# An antibody Fv against a Helicobacter DUF7768 domain

The binder covered a helix near the C-terminus of the target, a DUF7768 domain-containing protein from Helicobacter, together with the loop after it and a neighbouring patch that included the N-terminal segment. This surface mixed charged and hydrophobic side chains.

Target sequence: MEEPKLICYVASPVKNILELENYTPKAWQRVMDMAESGCREVKERGYIPLSPVLLFAKVYCEEKQREEALKDGLALLAKCHCFYEVKSAYKSEGVAKEREVAIDLGLALLN

Starting Fv: VH: QVQLQQPGAELVKPGASVKLSCKASGYTFTSYFMHWVKQRPGRGLEWIGRIYPESGRTAYNEKFKSKATLQVDKPSSTAYMQLSSLTSEDSAVYYCARDGDRPGISFQYWGQGTTLTVSS VL: QAVVTQESALTTSPGETVTLTCRSSTGAITGNHRVNWVQEKPDHLFTGLIGGYSFRVPGVPARFSGSLIGDKAALTITGGQTEDEAIYFCALGYTRHWVFGGGTKLTVL

Every structure and binding effect described here was predicted by computation, and none was measured. Binder residues carry the prefix H: (heavy chain) or L: (light chain), and target residues carry none. Numbering is sequential along each chain and follows no antibody scheme. Each mutant was made from, and compared with, the current lead, meaning the best design up to that point.

## The N-terminal segment and nearby surface

S to E at position L:54 came with a large loss in predicted binding. The serine, in CDR-L2, had only grazed E3 and P4, and the mutant could not be placed reliably on the target. A new negative charge beside E3 may have been repelled.

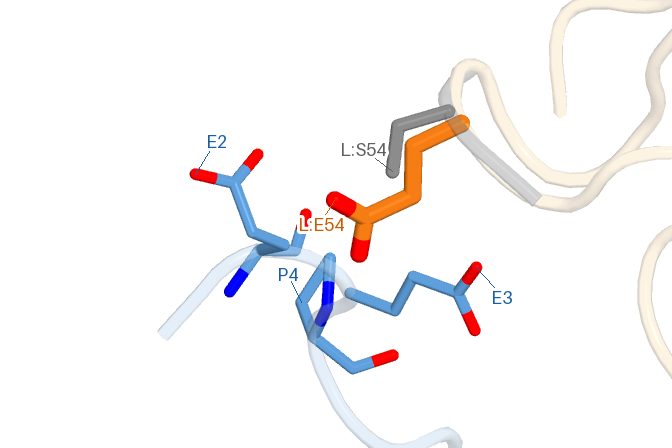
S to E at L:54, overlaid on the earlier pose near E2, E3 and P4, with the old side chain gray, the new one orange and target residues blue. In every panel, a dashed line is a polar contact in that particular model; some don't hold up in repeat predictions, and the text doesn't count them.

With F to V at position H:33, P to A at H:103 and G to S at L:31, the binder was predicted to engage the target far less readily. H:F33 had rested on I103 and G106, H:P103 had packed against Y47, C82 and A108, and L:G31 had brushed H81. No dependable binding mode emerged. Two packing residues shrank at once, but the blame could not be assigned to any one substitution.

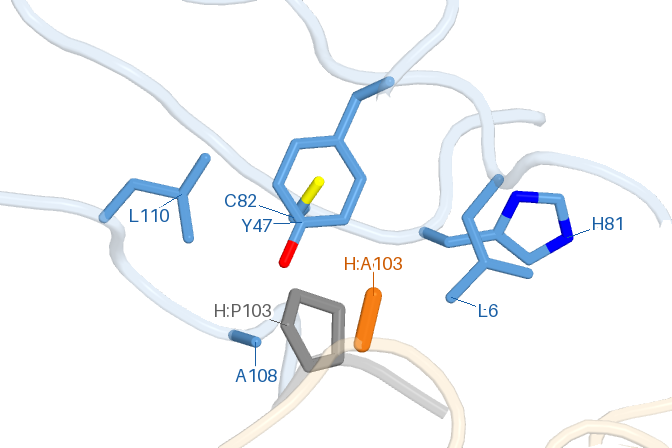
P to A at H:103, overlaid on the earlier pose among L6, Y47, H81, C82, A108 and L110.

In the model, Y to T at position L:53 appeared to leave the binder better at binding. The CDR-L2 tyrosine had leaned on P4, whereas threonine made only glancing contact with E3. The contacts did not explain the gain, though a smaller residue may have fitted this edge more easily. This mutant became the current lead.

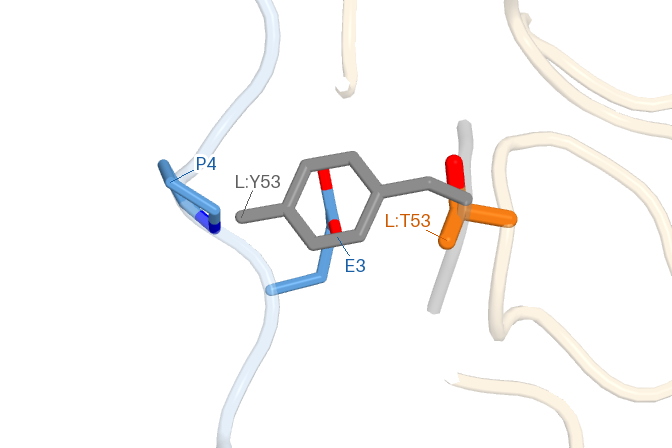
Y to T at L:53, beside E3 and P4.

## The loop after the helix and the hydrophobic patch

For the mutant with F to H at position H:33 and N to D at L:32, predicted binding improved. In CDR-H1, histidine kept the ring packing on I103 and G106 and added a hydrogen bond to the L107 backbone, which a phenylalanine side chain cannot make. In CDR-L1, a faint contact with H81 gave way to a salt bridge between L:D32 and K79. Either could have helped, and both were carried forward.

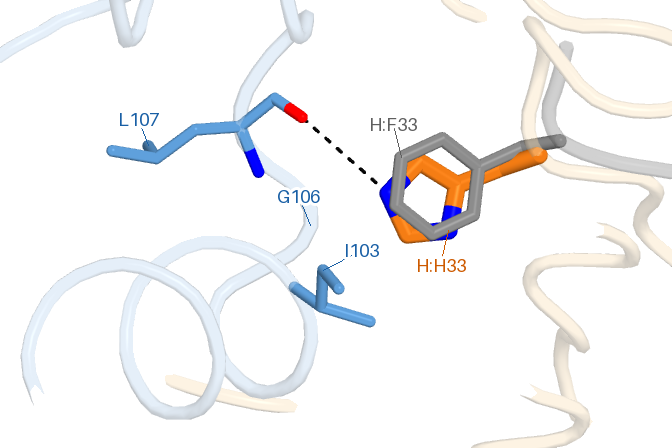
F to H at H:33, with I103, G106 and L107.

Modelling R to S at position H:50 with T to V at L:95 suggested much poorer binding. H:R50, in CDR-H2, had hydrogen-bonded to the D104 backbone and lain against G106, while L:T95 had scarcely reached L105. The mutant had no trustworthy pose. Serine was probably too short to reach the end of the helix, although neither substitution was tested alone.

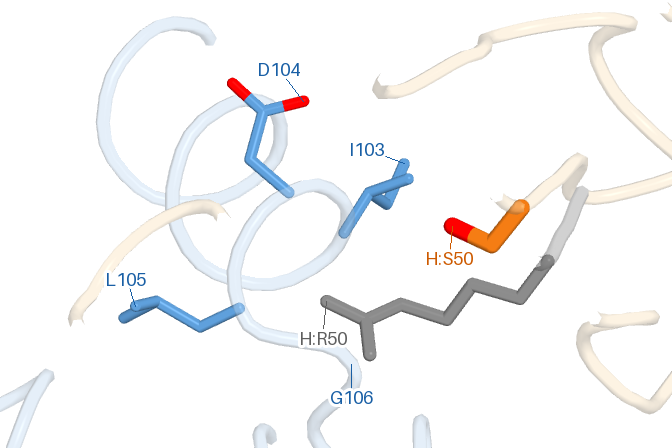
R to S at H:50, with I103, D104, L105 and G106.

P to T at position H:103 sharply lowered the predicted affinity relative to the current lead. This CDR-H3 proline had nestled among L6, Y47, C82 and A108, and the threonine mutant found no convincing fit. Together with the earlier alanine-containing mutant, this suggested that the largely nonpolar site suited the proline ring, which may also have held the loop in shape.

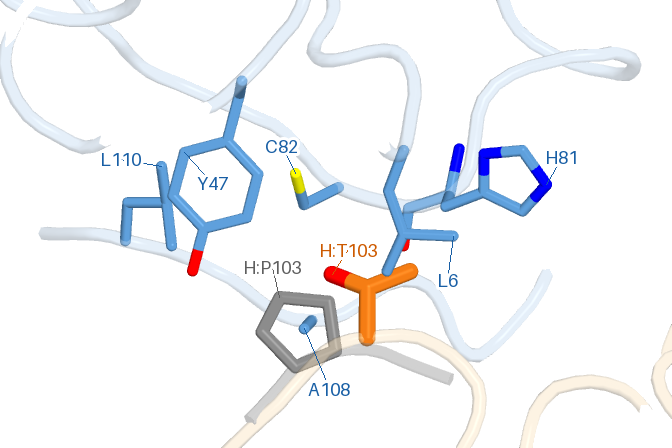
P to T at H:103, overlaid on the earlier pose among L6, Y47, H81, C82, A108 and L110.

G to L at position H:104 brought a gain in predicted complex formation. Glycine had hardly touched L6, whereas leucine packed against both L6 and H81. It probably filled spare room beside the proline and buried more nonpolar surface. The leucine joined the current lead.

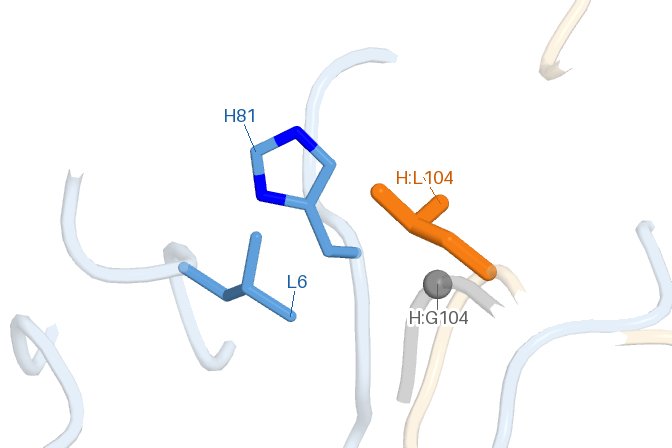
G to L at H:104, with L6 and H81.

Carrying R to K at position L:96, the binder was expected to bind about as before. The CDR-L3 arginine had packed on L105, while lysine only skimmed D104 and L105. Elsewhere, H:R102 lost its salt bridge to E3. Neither contact seemed decisive, and the current lead kept its arginine.

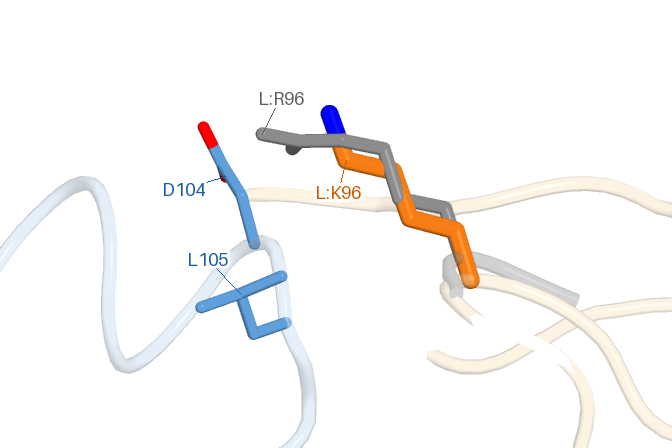
R to K at L:96, with D104 and L105.

## The face of the helix

Y to I at position H:52 appeared to make the modelled binder far worse at binding. The CDR-H2 tyrosine had covered I103 and L109, and with isoleucine the placement became uncertain. Hydrophobicity alone was apparently not enough, perhaps because a branched side chain could not span both residues as a flat ring did.

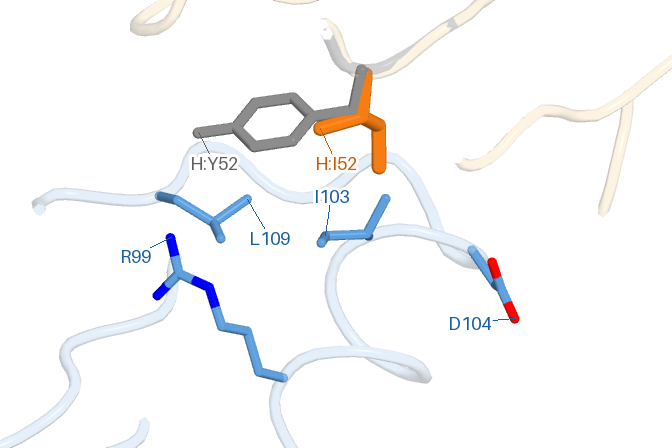
Y to I at H:52, overlaid on the earlier pose near R99, I103, D104 and L109.

For Y to D at position H:52, predicted binding deteriorated greatly. Again no credible complex formed. Aspartate removed the ring from I103 and L109 and offered a short, charged group to two nonpolar side chains, a likely mismatch.

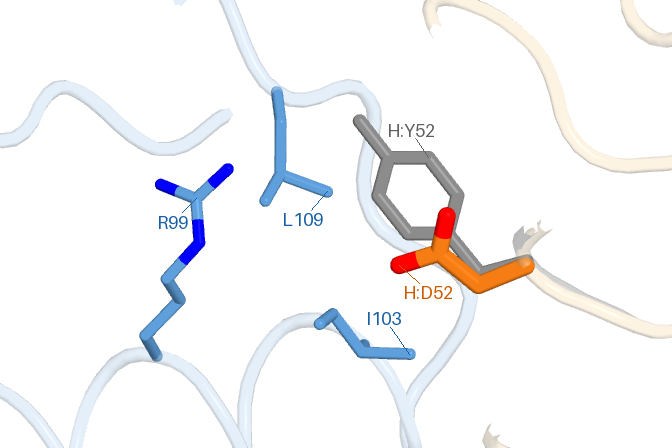
Y to D at H:52, overlaid on the earlier pose near R99, I103 and L109.

Calculations on R to N at position H:57 pointed to much weaker binding. This CDR-H2 arginine had packed along E100 and I103 and formed salt bridges with E100 and D104. Asparagine kept the I103 contact and hydrogen-bonded to D104, but lacked the charge for either bridge. The H:H33 bond to L107, the H:R50 packing on G106 and the H:R102 bridge to E3 also disappeared, suggesting that the arginine steadied the wider interface.

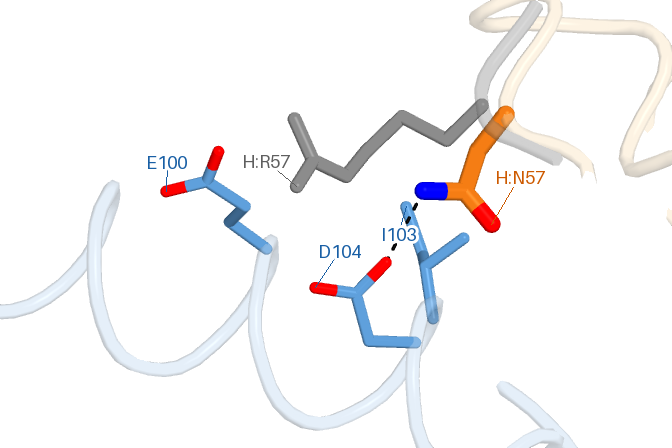
R to N at H:57, with E100, I103 and D104.

Relative to the current lead, H to V at position H:33 reduced the computed affinity steeply. The mutant had no well-defined pose. Valine could offer neither a ring for I103 and G106 nor a hydrogen bond to L107. Since phenylalanine had supported a complex without that bond, the missing ring was probably the greater problem.

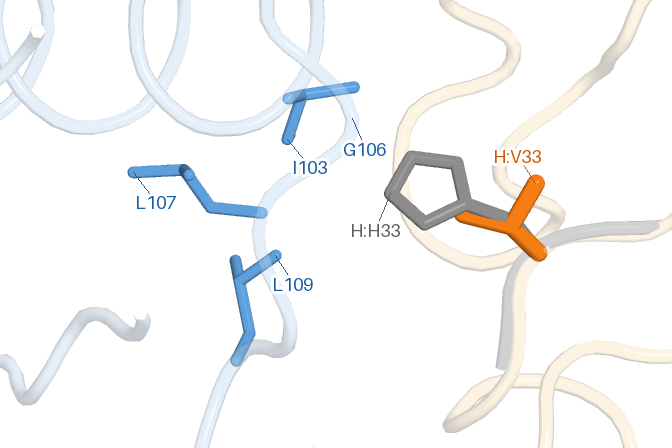
H to V at H:33, overlaid on the earlier pose near I103, G106, L107 and L109.

Y to P at position H:52 with R to M at H:57 led to a large predicted loss of binding. The pair removed the ring over I103 and L109 and the charge facing E100 and D104, and no reliable pose remained. This agreed with the single mutants at both positions, but the two effects could not be separated.

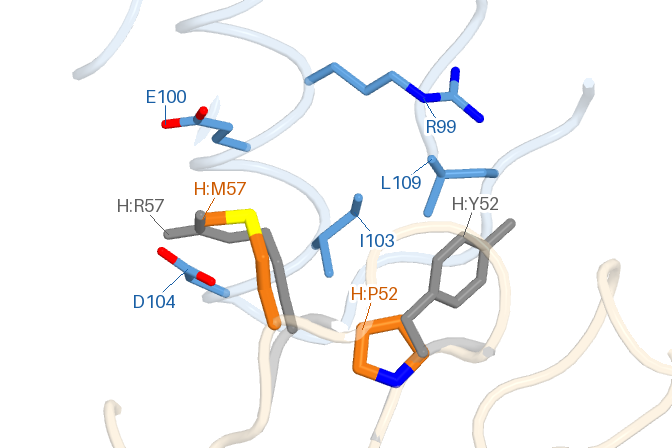
Y to P at H:52 and R to M at H:57, overlaid on the earlier pose near R99, E100, I103, D104 and L109.

## The rim and CDR-H2

With D to S at position H:99, G to A at L:31 and F to I at L:55, the binder was predicted to bind more readily. H:99, in CDR-H3, gave up a marginal contact with G106, and L:31 had no lasting target contact in either form. In CDR-L2, isoleucine kept the phenylalanine's packing on L6 but not on E3. No new contact at these positions accounted for the gain, and all three substitutions entered the current lead together.

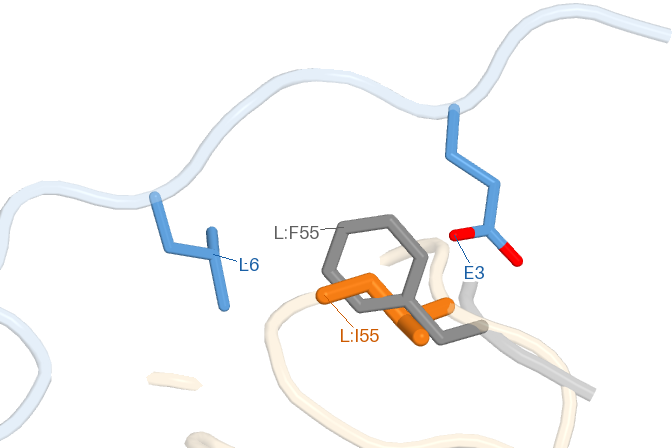
F to I at L:55, with E3 and L6.

In the model, R to L at position L:56 left binding essentially unchanged. Neither side chain held a persistent contact with the target, which probably explained why this CDR-L2 position tolerated losing its charge. The substitution was not kept.

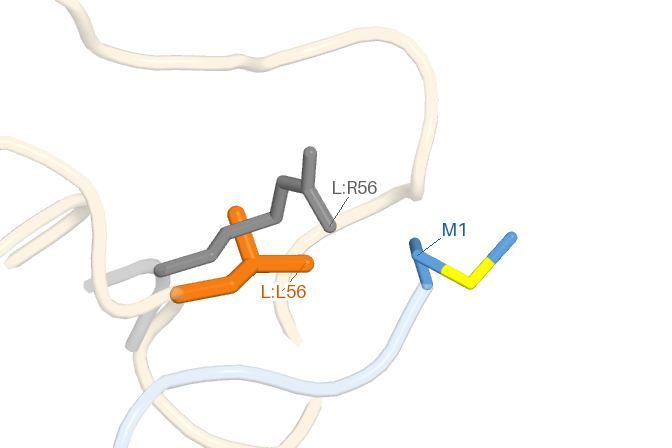
R to L at L:56, with M1.

For Y to D at position H:52 with S to V at H:55, predicted binding fell heavily. The tyrosine had again been packed on I103 and L109, while the serine had only brushed I103. The mutant could not be positioned with confidence. Aspartate alone had behaved similarly in an earlier lead, so it was the likely cause, and valine did not rescue it.

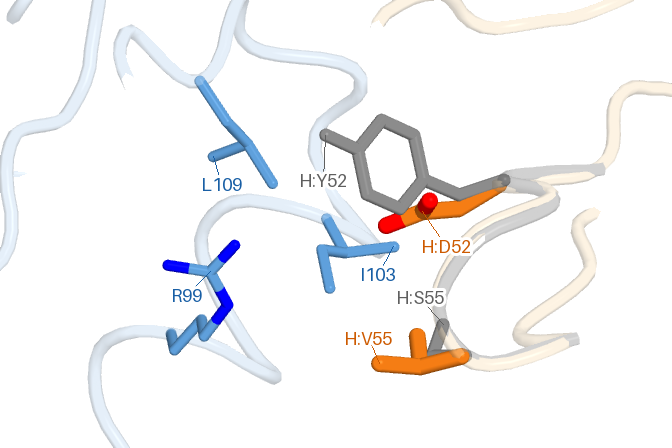
Y to D at H:52 and S to V at H:55, overlaid on the earlier pose near R99, I103 and L109.

## What the target favored

The best design overall carried H:H33, H:S99, H:L104, L:A31, L:D32, L:T53 and L:I55. It was predicted to bind far better than the starting Fv, with a confidently modelled interface.

Final Fv: VH: QVQLQQPGAELVKPGASVKLSCKASGYTFTSYHMHWVKQRPGRGLEWIGRIYPESGRTAYNEKFKSKATLQVDKPSSTAYMQLSSLTSEDSAVYYCARSGDRPLISFQYWGQGTTLTVSS VL: QAVVTQESALTTSPGETVTLTCRSSTGAITADHRVNWVQEKPDHLFTGLIGGTSIRVPGVPARFSGSLIGDKAALTITGGQTEDEAIYFCALGYTRHWVFGGGTKLTVL

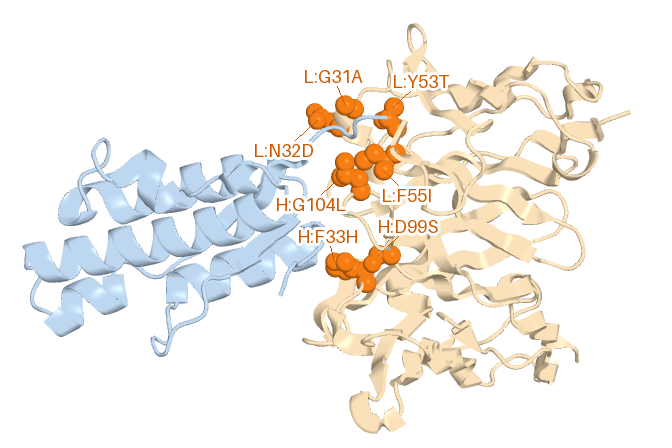
The final complex, with the target pale blue, the binder pale orange and side chains that differ from the start as orange spheres.

Along the helix, the predictions favored rings and long basic side chains: tyrosine at H:52 over I103 and L109, histidine at H:33 on I103 and G106 with a bond to the L107 backbone, and arginine at H:57 bridging E100 and D104. H:R50 reached the D104 backbone, though it was never changed alone. H:E54 paired with R99 but went untested.

On the patch around L6, Y47, H81, C82 and A108, they favored nonpolar packing from proline at H:103 and leucine at H:104, with L:I55 alongside. The rim was more forgiving, preferring threonine to tyrosine at L:53 and tolerating changes at L:56 and L:96. The changes to avoid, by these predictions, were removing the rings at H:33 or H:52, replacing H:P103, neutralizing H:R57 and placing an acid at L:54 beside E3.